Side-chain replacements in a nanobody designed against a molybdopterin synthase sulfur carrier subunit

A tryptophan on one of the target's strands marked the site addressed by this 114-residue nanobody. The target was the molybdopterin synthase sulfur carrier subunit of an unclassified member of the Euryarchaeota. All structures and binding effects described here were predicted, and none was measured.

Target sequence: MRVTVRLMGPYKRAAGIDGDVALDVREPTLGGVLEALAERFPEAGRKLRRSRGKIDPAVWVVLNDAVLRGATPAHAVKDGDRIAFVPIVGGGLR

Starting nanobody: QVQLVETGGGLVQPGGSLRLSCTASGFTFSSSLMTWYRQAPGKQRELVAVITGRDGLTNYTDSVRGRFTISRDNTKNMVYLQMNSLKPEDTAVYYCNVLWSNSWGQGTQVTVSS

Co-folded model of the target and the binder:
């Protein structure tokens, strides 16, 4: 299936892209999207993930127009979905 | 077609306040994630603040957290940025946008200088 991904800020820079990217995704889940991203853009994929395949909590995952609260790799996606990774900078020493 | 008009910029002294407004058209505003960006001379445009359409959730880049407040009025198709405790480092052209648009308005200049 095919989805559109928007990378922003540090993820956009790591991927070296000017616009949105269309991805062919094997597994119809957010985890499948992340795998396809990491295959095409390894550095961006590394920045978006934490250990055990978890998504970096410093990023909002926006599916179409909705922020996914508690997004997990198992979250379902459909053909034609649009996924944005919006960097969220936590207030703090890091 | 997405259209964005930013207003409210100006010249202020350090510690001052400004309220920016953004009028948006050409898309379903009430459900859209709206953003403010800024671009200082010689720098890339950077994300400043976001607000969701459904839940009204907000977030900010670290350099403005606690000083800036993003808000929206879905009845007027407007998004706002209240900027308090302004610093010279906040000097930039400020832009609003909707998440999935690559169309930009003219922006509004904010200059913080003594």

Numbering ran sequentially along each chain, without an antibody scheme. In the starting model, CDR2 gathered around that tryptophan, target W60, while CDR3 lay against target R6, M8, V62 and R82 to A84. Each variant was made from, and compared with, the best design so far, termed the parent sequence. All replacements were in the nanobody.

R54S shortened a CDR2 arginine that grazed target A66. Its predicted effect on binding was essentially nil, and the parent sequence was retained. The serine made no lasting contact, which suggested that the arginine had contributed little.

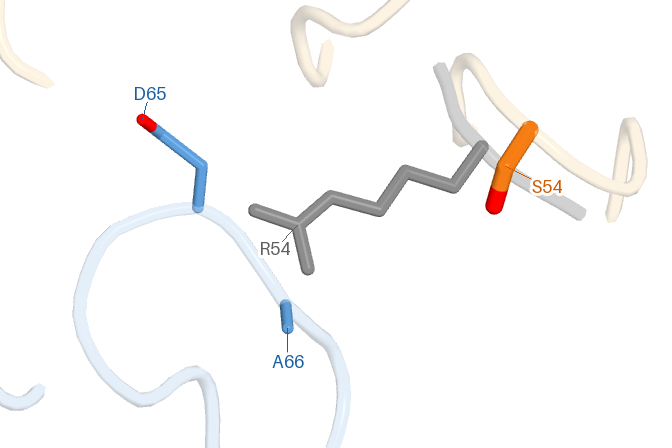
R54S near target D65 and A66, with the old side chain in gray, the new one in orange and target residues in blue. These views use one predicted model apiece and draw its polar contacts as dashes; the text counts only contacts that most of the models share.

R54F+N102R replaced the same arginine and a CDR3 asparagine that brushed target R6. The pair tightened predicted binding and was carried forward. F54 only skimmed target R69 and R102 had no steady partner, but the nanobody shifted. Its CDR1 residue L33 now lay against target W60 and V67 and formed a main-chain hydrogen bond with target D65. This new seating may explain the gain, which could not be assigned to either replacement.

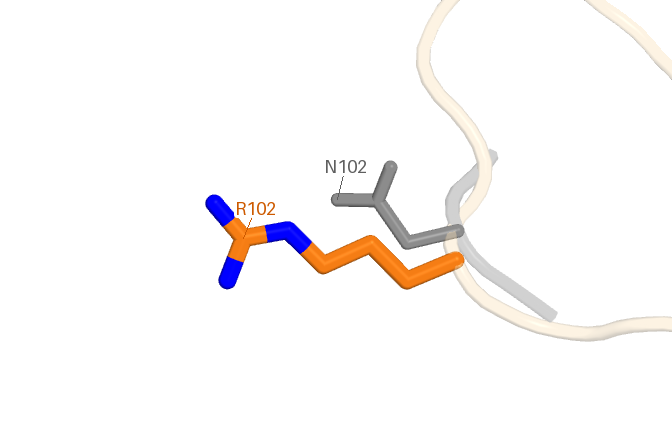
N102R, with the old binder laid onto the new pose and no target residue near enough to be drawn.

V50L+L99V altered a CDR2 valine touching target W60 and L93, and a CDR3 leucine that contacted target M8 and V62 and hydrogen-bonded through its backbone to target R6 and D65. Binding was predicted to be reduced, and the pair was discarded. The complex could not be modelled reliably. Either replacement might have spoiled a close nonpolar fit.

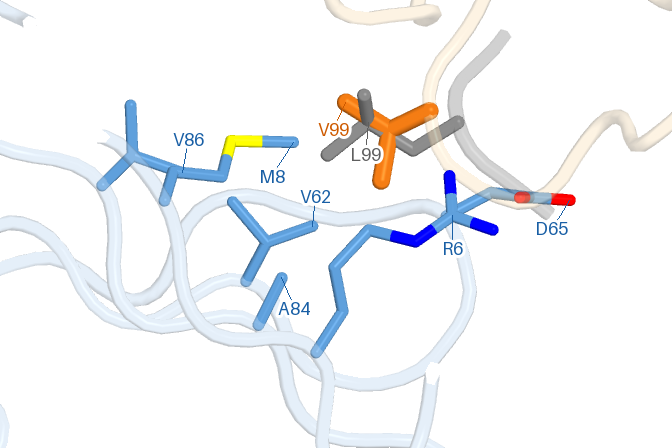
L99V among target R6, M8, V62, D65, A84 and V86.

V98D+S101E placed acids at two CDR3 positions, where the valine rested on target D65 and the serine grazed it. The predicted effect was weaker binding, so neither was kept. E101 formed a salt bridge with target R6, but D98 had no stable contact and the pose moved, separating nanobody L33 from target V62, D65 and V67. An acid beside D65 may have been repelled, although the two replacements were not examined separately.

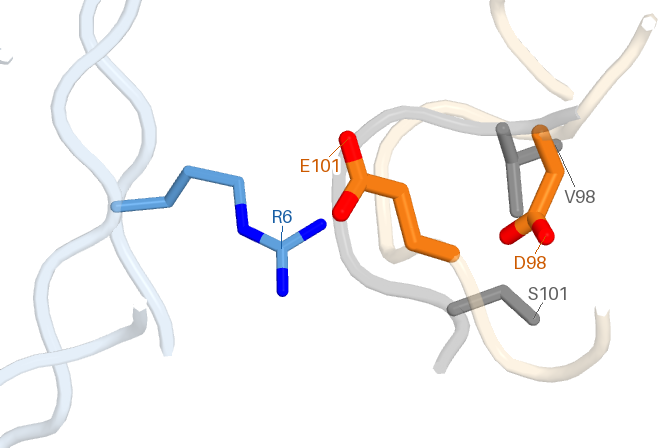
V98D+S101E near target R6, with the old binder laid onto the new pose.

L33I+W100Y changed two broadly engaged residues. L33 contacted target W60, V62 and V67 and bonded to the D65 backbone, while W100 in CDR3 spread across target T4, R6, D20, N64, D65 and R82 to A84. The pair loosened predicted binding greatly and was dropped. No dependable pose emerged. Branching nearer the backbone at 33, a smaller ring at 100, or both could have been responsible.

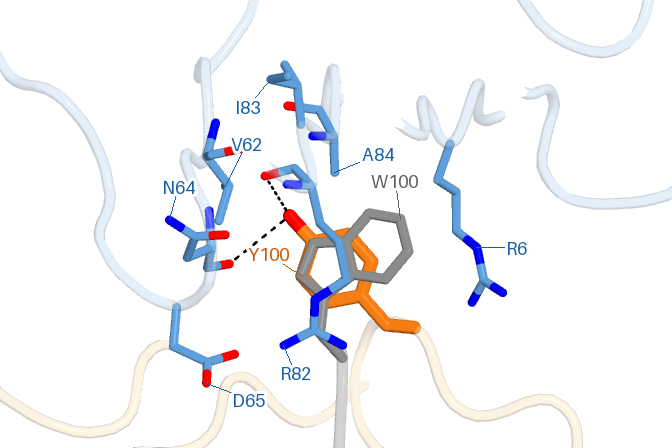
W100Y beside target R6, V62, N64, D65 and R82 to A84.

L33Q changed only the leucine lying against target W60, V62 and V67. Binding was expected to be much reduced, and the parent sequence stood. The nanobody's placement became uncertain. Glutamine is close to leucine in size, but its polar amide probably suited this nonpolar patch poorly.

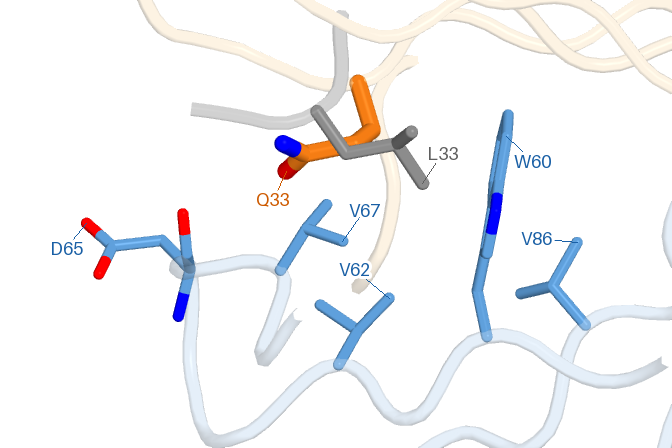
L33Q facing target W60, V62, D65, V67 and V86.

N59K replaced a CDR2 asparagine that hydrogen-bonded to the backbone of target P87 and I88 and touched target L93. Its computed effect was to reduce binding, and it was not adopted. The lysine lay against target W60 and I88 without those bonds, and the pose shifted, costing nanobody L33 its hold on target D65 and V67. A short amide appeared better matched to this stretch of backbone.

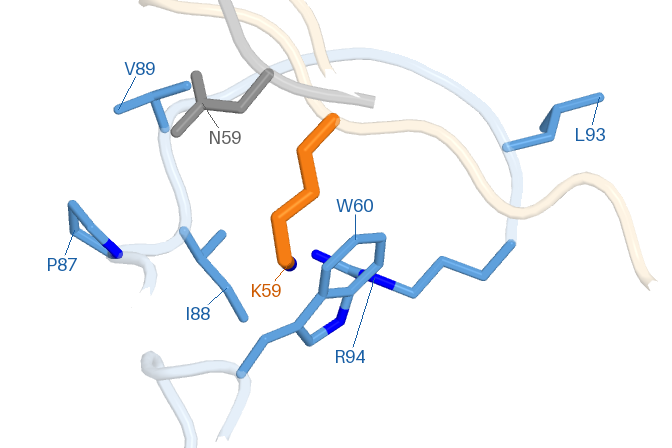
N59K near target W60, P87, I88, V89, L93 and R94.

L99I exchanged the leucine on target M8 and V62 for its isomer. The replacement loosened predicted binding and was set aside. Isoleucine kept those contacts and the backbone bond to target R6, but both it and nanobody L33 lost their hydrogen bonds to target D65. Branching next to the main chain may have disturbed the alignment around D65.

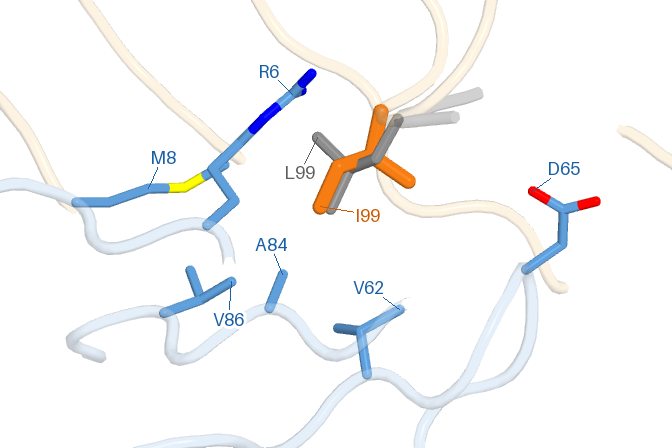
L99I among target R6, M8, V62, D65, A84 and V86.

L33A trimmed the leucine on target W60, V62 and V67 to a methyl group. Predicted binding fell sharply, and leucine was retained. The model gave no trustworthy arrangement of the two chains. Alanine was presumably too small to cover the patch, so nonpolar character alone did not suffice.

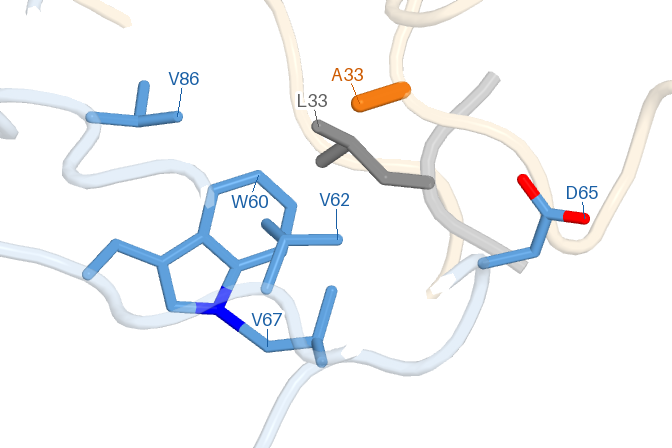
L33A facing target W60, V62, D65, V67 and V86.

S32T+G53P altered a CDR1 serine that brushed target D65 and a CDR2 glycine with no steady contact. The predicted effect was improved binding, and both joined the parent sequence. T32 still touched D65 only lightly, whereas P53 settled against target V67 as nanobody T52 left it. Nanobody L33 lost contact with target V62. Proline may have added nonpolar surface and stiffened the loop, but its share of the gain was not isolated.

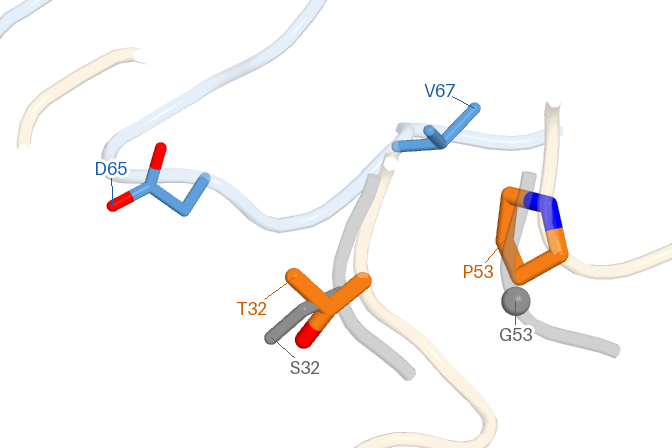
S32T+G53P beside target D65 and V67.

L99D put an acid in place of the leucine that met target M8 and V62 and bonded to R6 and D65. It severely loosened predicted binding and was rejected. No pose could be assigned with confidence. Burying a carboxylate against nonpolar side chains, close to the acidic D65, was probably costly.

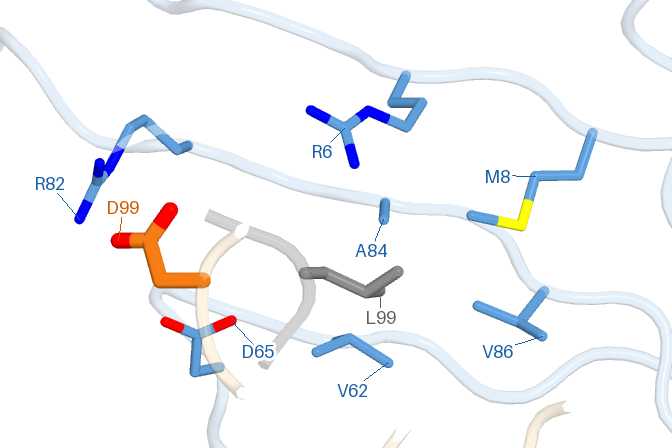
The L99D variant laid onto the earlier pose, with target R6, M8, V62, D65, R82, A84 and V86.

T52N replaced a CDR2 threonine resting on target W60. Binding was predicted to be enhanced, and the variant became the parent sequence. Asparagine also lay on W60, and nanobody L33 regained target V62. With no new bond at position 52, the benefit may have been indirect, through better seating of L33.

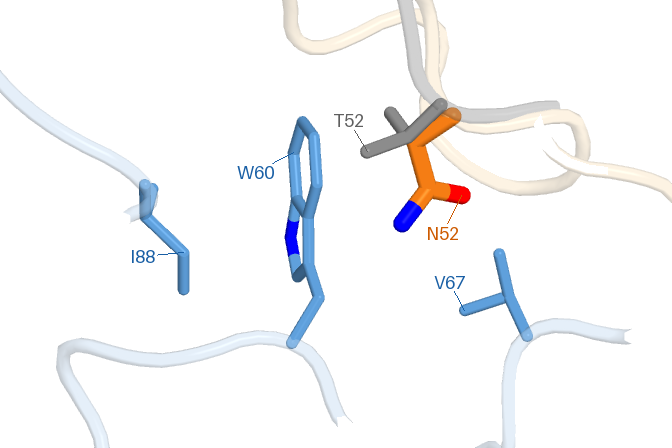
T52N near target W60, V67 and I88.

L33W introduced the largest aromatic side chain where leucine contacted target W60, V62 and V67. The computed effect was a large loss of binding, and it was not kept. The binding mode was left unresolved, probably because the indole exceeded the available space.

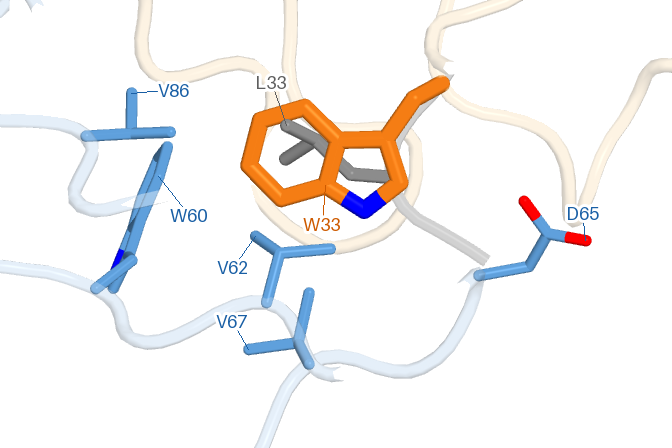
L33W facing target W60, V62, D65, V67 and V86.

N52G removed the side chain of the asparagine lying on target W60. It roughly preserved predicted binding, and asparagine stayed in the parent sequence. Glycine scarcely reached W60, while nanobody L57 picked up target I88. The amide thus seemed dispensable, and the earlier gain may have come from removing the branched threonine.

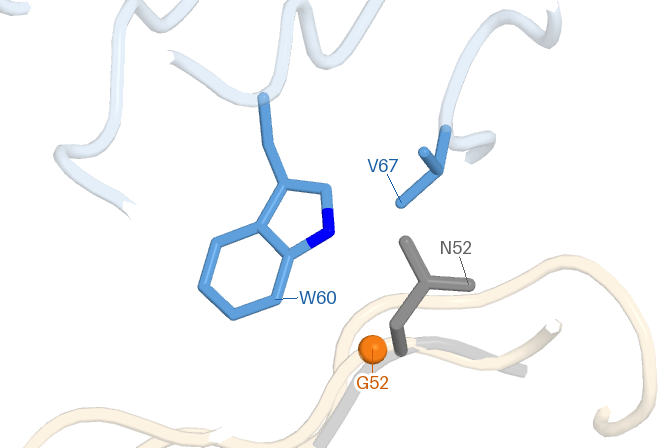
N52G near target W60 and V67.

L33Y substituted tyrosine for the leucine that touched target W60, V62 and V67 and bonded to the D65 backbone. Binding was expected to be greatly reduced, and the variant was discarded. The ring kept the nonpolar contacts and reached target V86, but the main-chain bond disappeared and nanobody V50 left W60. The extra bulk and hydroxyl likely pushed the backbones out of alignment.

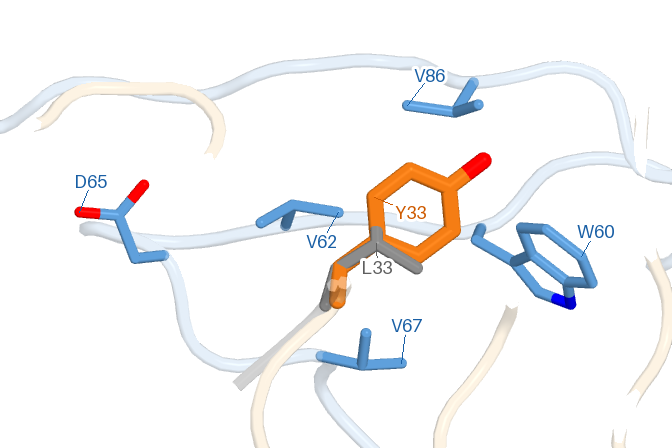
L33Y facing target W60, V62, D65, V67 and V86.

W100E replaced the tryptophan covering target T4, R6, D20, D65 and R82 to A84. The predicted result was weaker binding, so tryptophan remained. Glutamate formed salt bridges with target R6 and R82 and kept the backbone bond to D65. However, it sat near the like-charged D20 and gave up T4, I83 and A84, while nanobody L99 lost target V62. Charge pairing apparently could not replace the broad face of the indole.

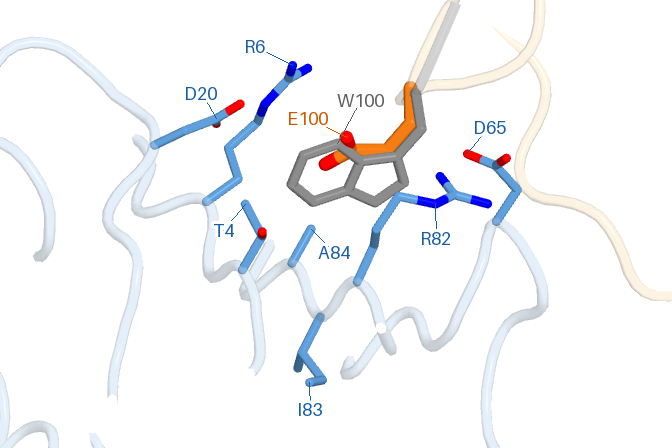
W100E among target T4, R6, D20, D65 and R82 to A84.

N59D converted the amide that bonded to the target P87 backbone and touched L93 into a carboxylate. This loosened predicted binding and was not carried forward. Aspartate kept the L93 contact but lost the hydrogen bond, presumably because it has no donor to offer a backbone carbonyl.

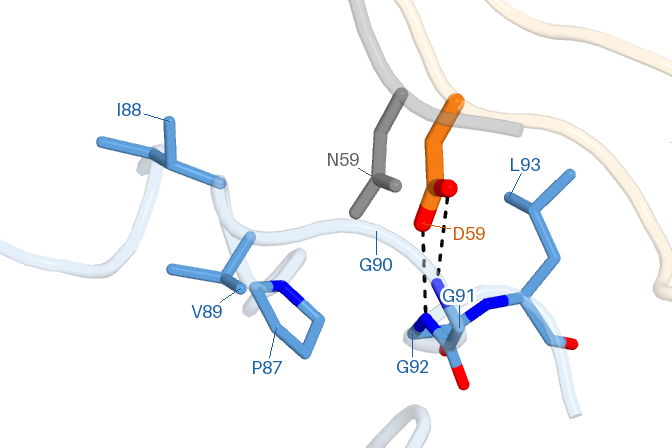
N59D alongside target P87 to L93.

L33F placed a plain aromatic ring where leucine met target W60, V62, V67 and the D65 backbone. Predicted binding was reduced, though less than with tyrosine, and leucine was again retained. Phenylalanine kept those contacts, including the main-chain bond, and reached target V86, but nanobody V50 lost W60. The preserved bond may explain the milder penalty, with the ring still crowding the site.

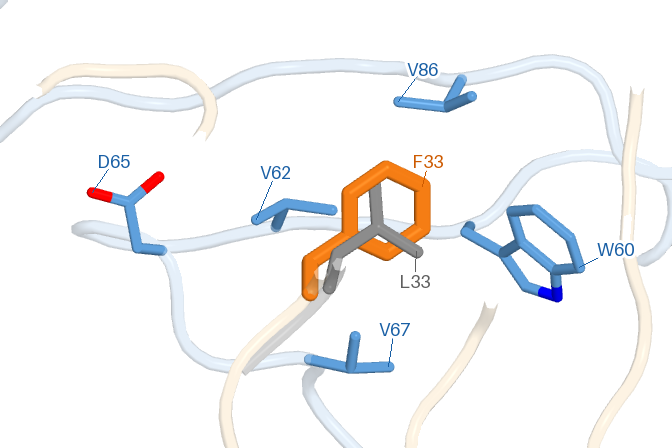
L33F facing target W60, V62, D65, V67 and V86.

T58A shortened a CDR2 threonine that made only glancing contact with target W60 and I88. The predicted effect was improved binding, and it was adopted. Alanine touched the same residues just as lightly, and nanobody V50 lost W60, so the contacts did not explain the gain.

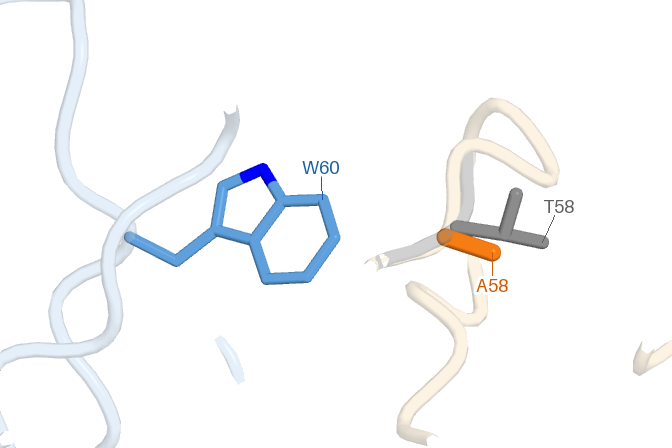
T58A beside target W60.

The best design overall carried S32T+T52N+G53P+R54F+T58A+N102R. Its interface was modelled with confidence, and it was predicted to bind far better than the starting nanobody.

Final nanobody: QVQLVETGGGLVQPGGSLRLSCTASGFTFSSTLMTWYRQAPGKQRELVAVINPFDGLANYTDSVRGRFTISRDNTKNMVYLQMNSLKPEDTAVYYCNVLWSRSWGQGTQVTVSS

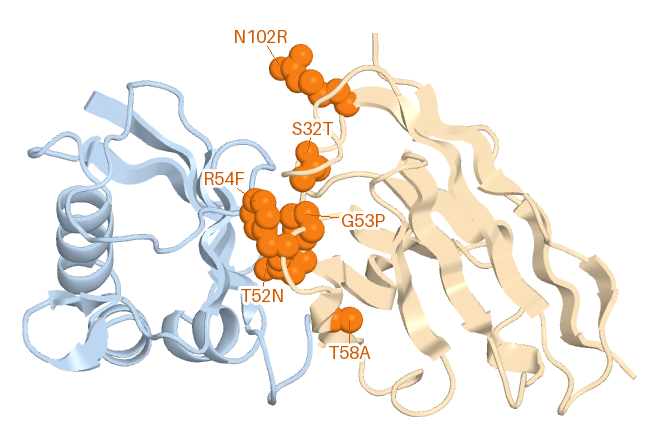
The final complex, with the target in pale blue, the nanobody in pale orange and side chains that differ from the start as orange spheres.

Overall, the predictions favored a close nonpolar fit held in register by backbone hydrogen bonds, especially to target D65. Nanobody positions 33, 99, 100 and 59 carried the interface. Leucine suited position 33, against target W60, V62 and V67, better than smaller, polar or aromatic side chains. Leucine also suited 99, against target M8 and V62, where even isoleucine fell short. The target surface around R6 and R82 to A84 favored a broad tryptophan at 100, and the target P87 backbone favored a short neutral hydrogen-bond donor at 59.

CDR2 offered more room for change. The predictions favored asparagine or glycine at 52 and alanine at 58, along with proline at 53 and phenylalanine at 54 near target V67, although these last two were each introduced only as part of a pair. They disfavored extra bulk at 33, either charge at 59, acids in CDR3 even where salt bridges formed, and replacements that broke the backbone bonds to target D65.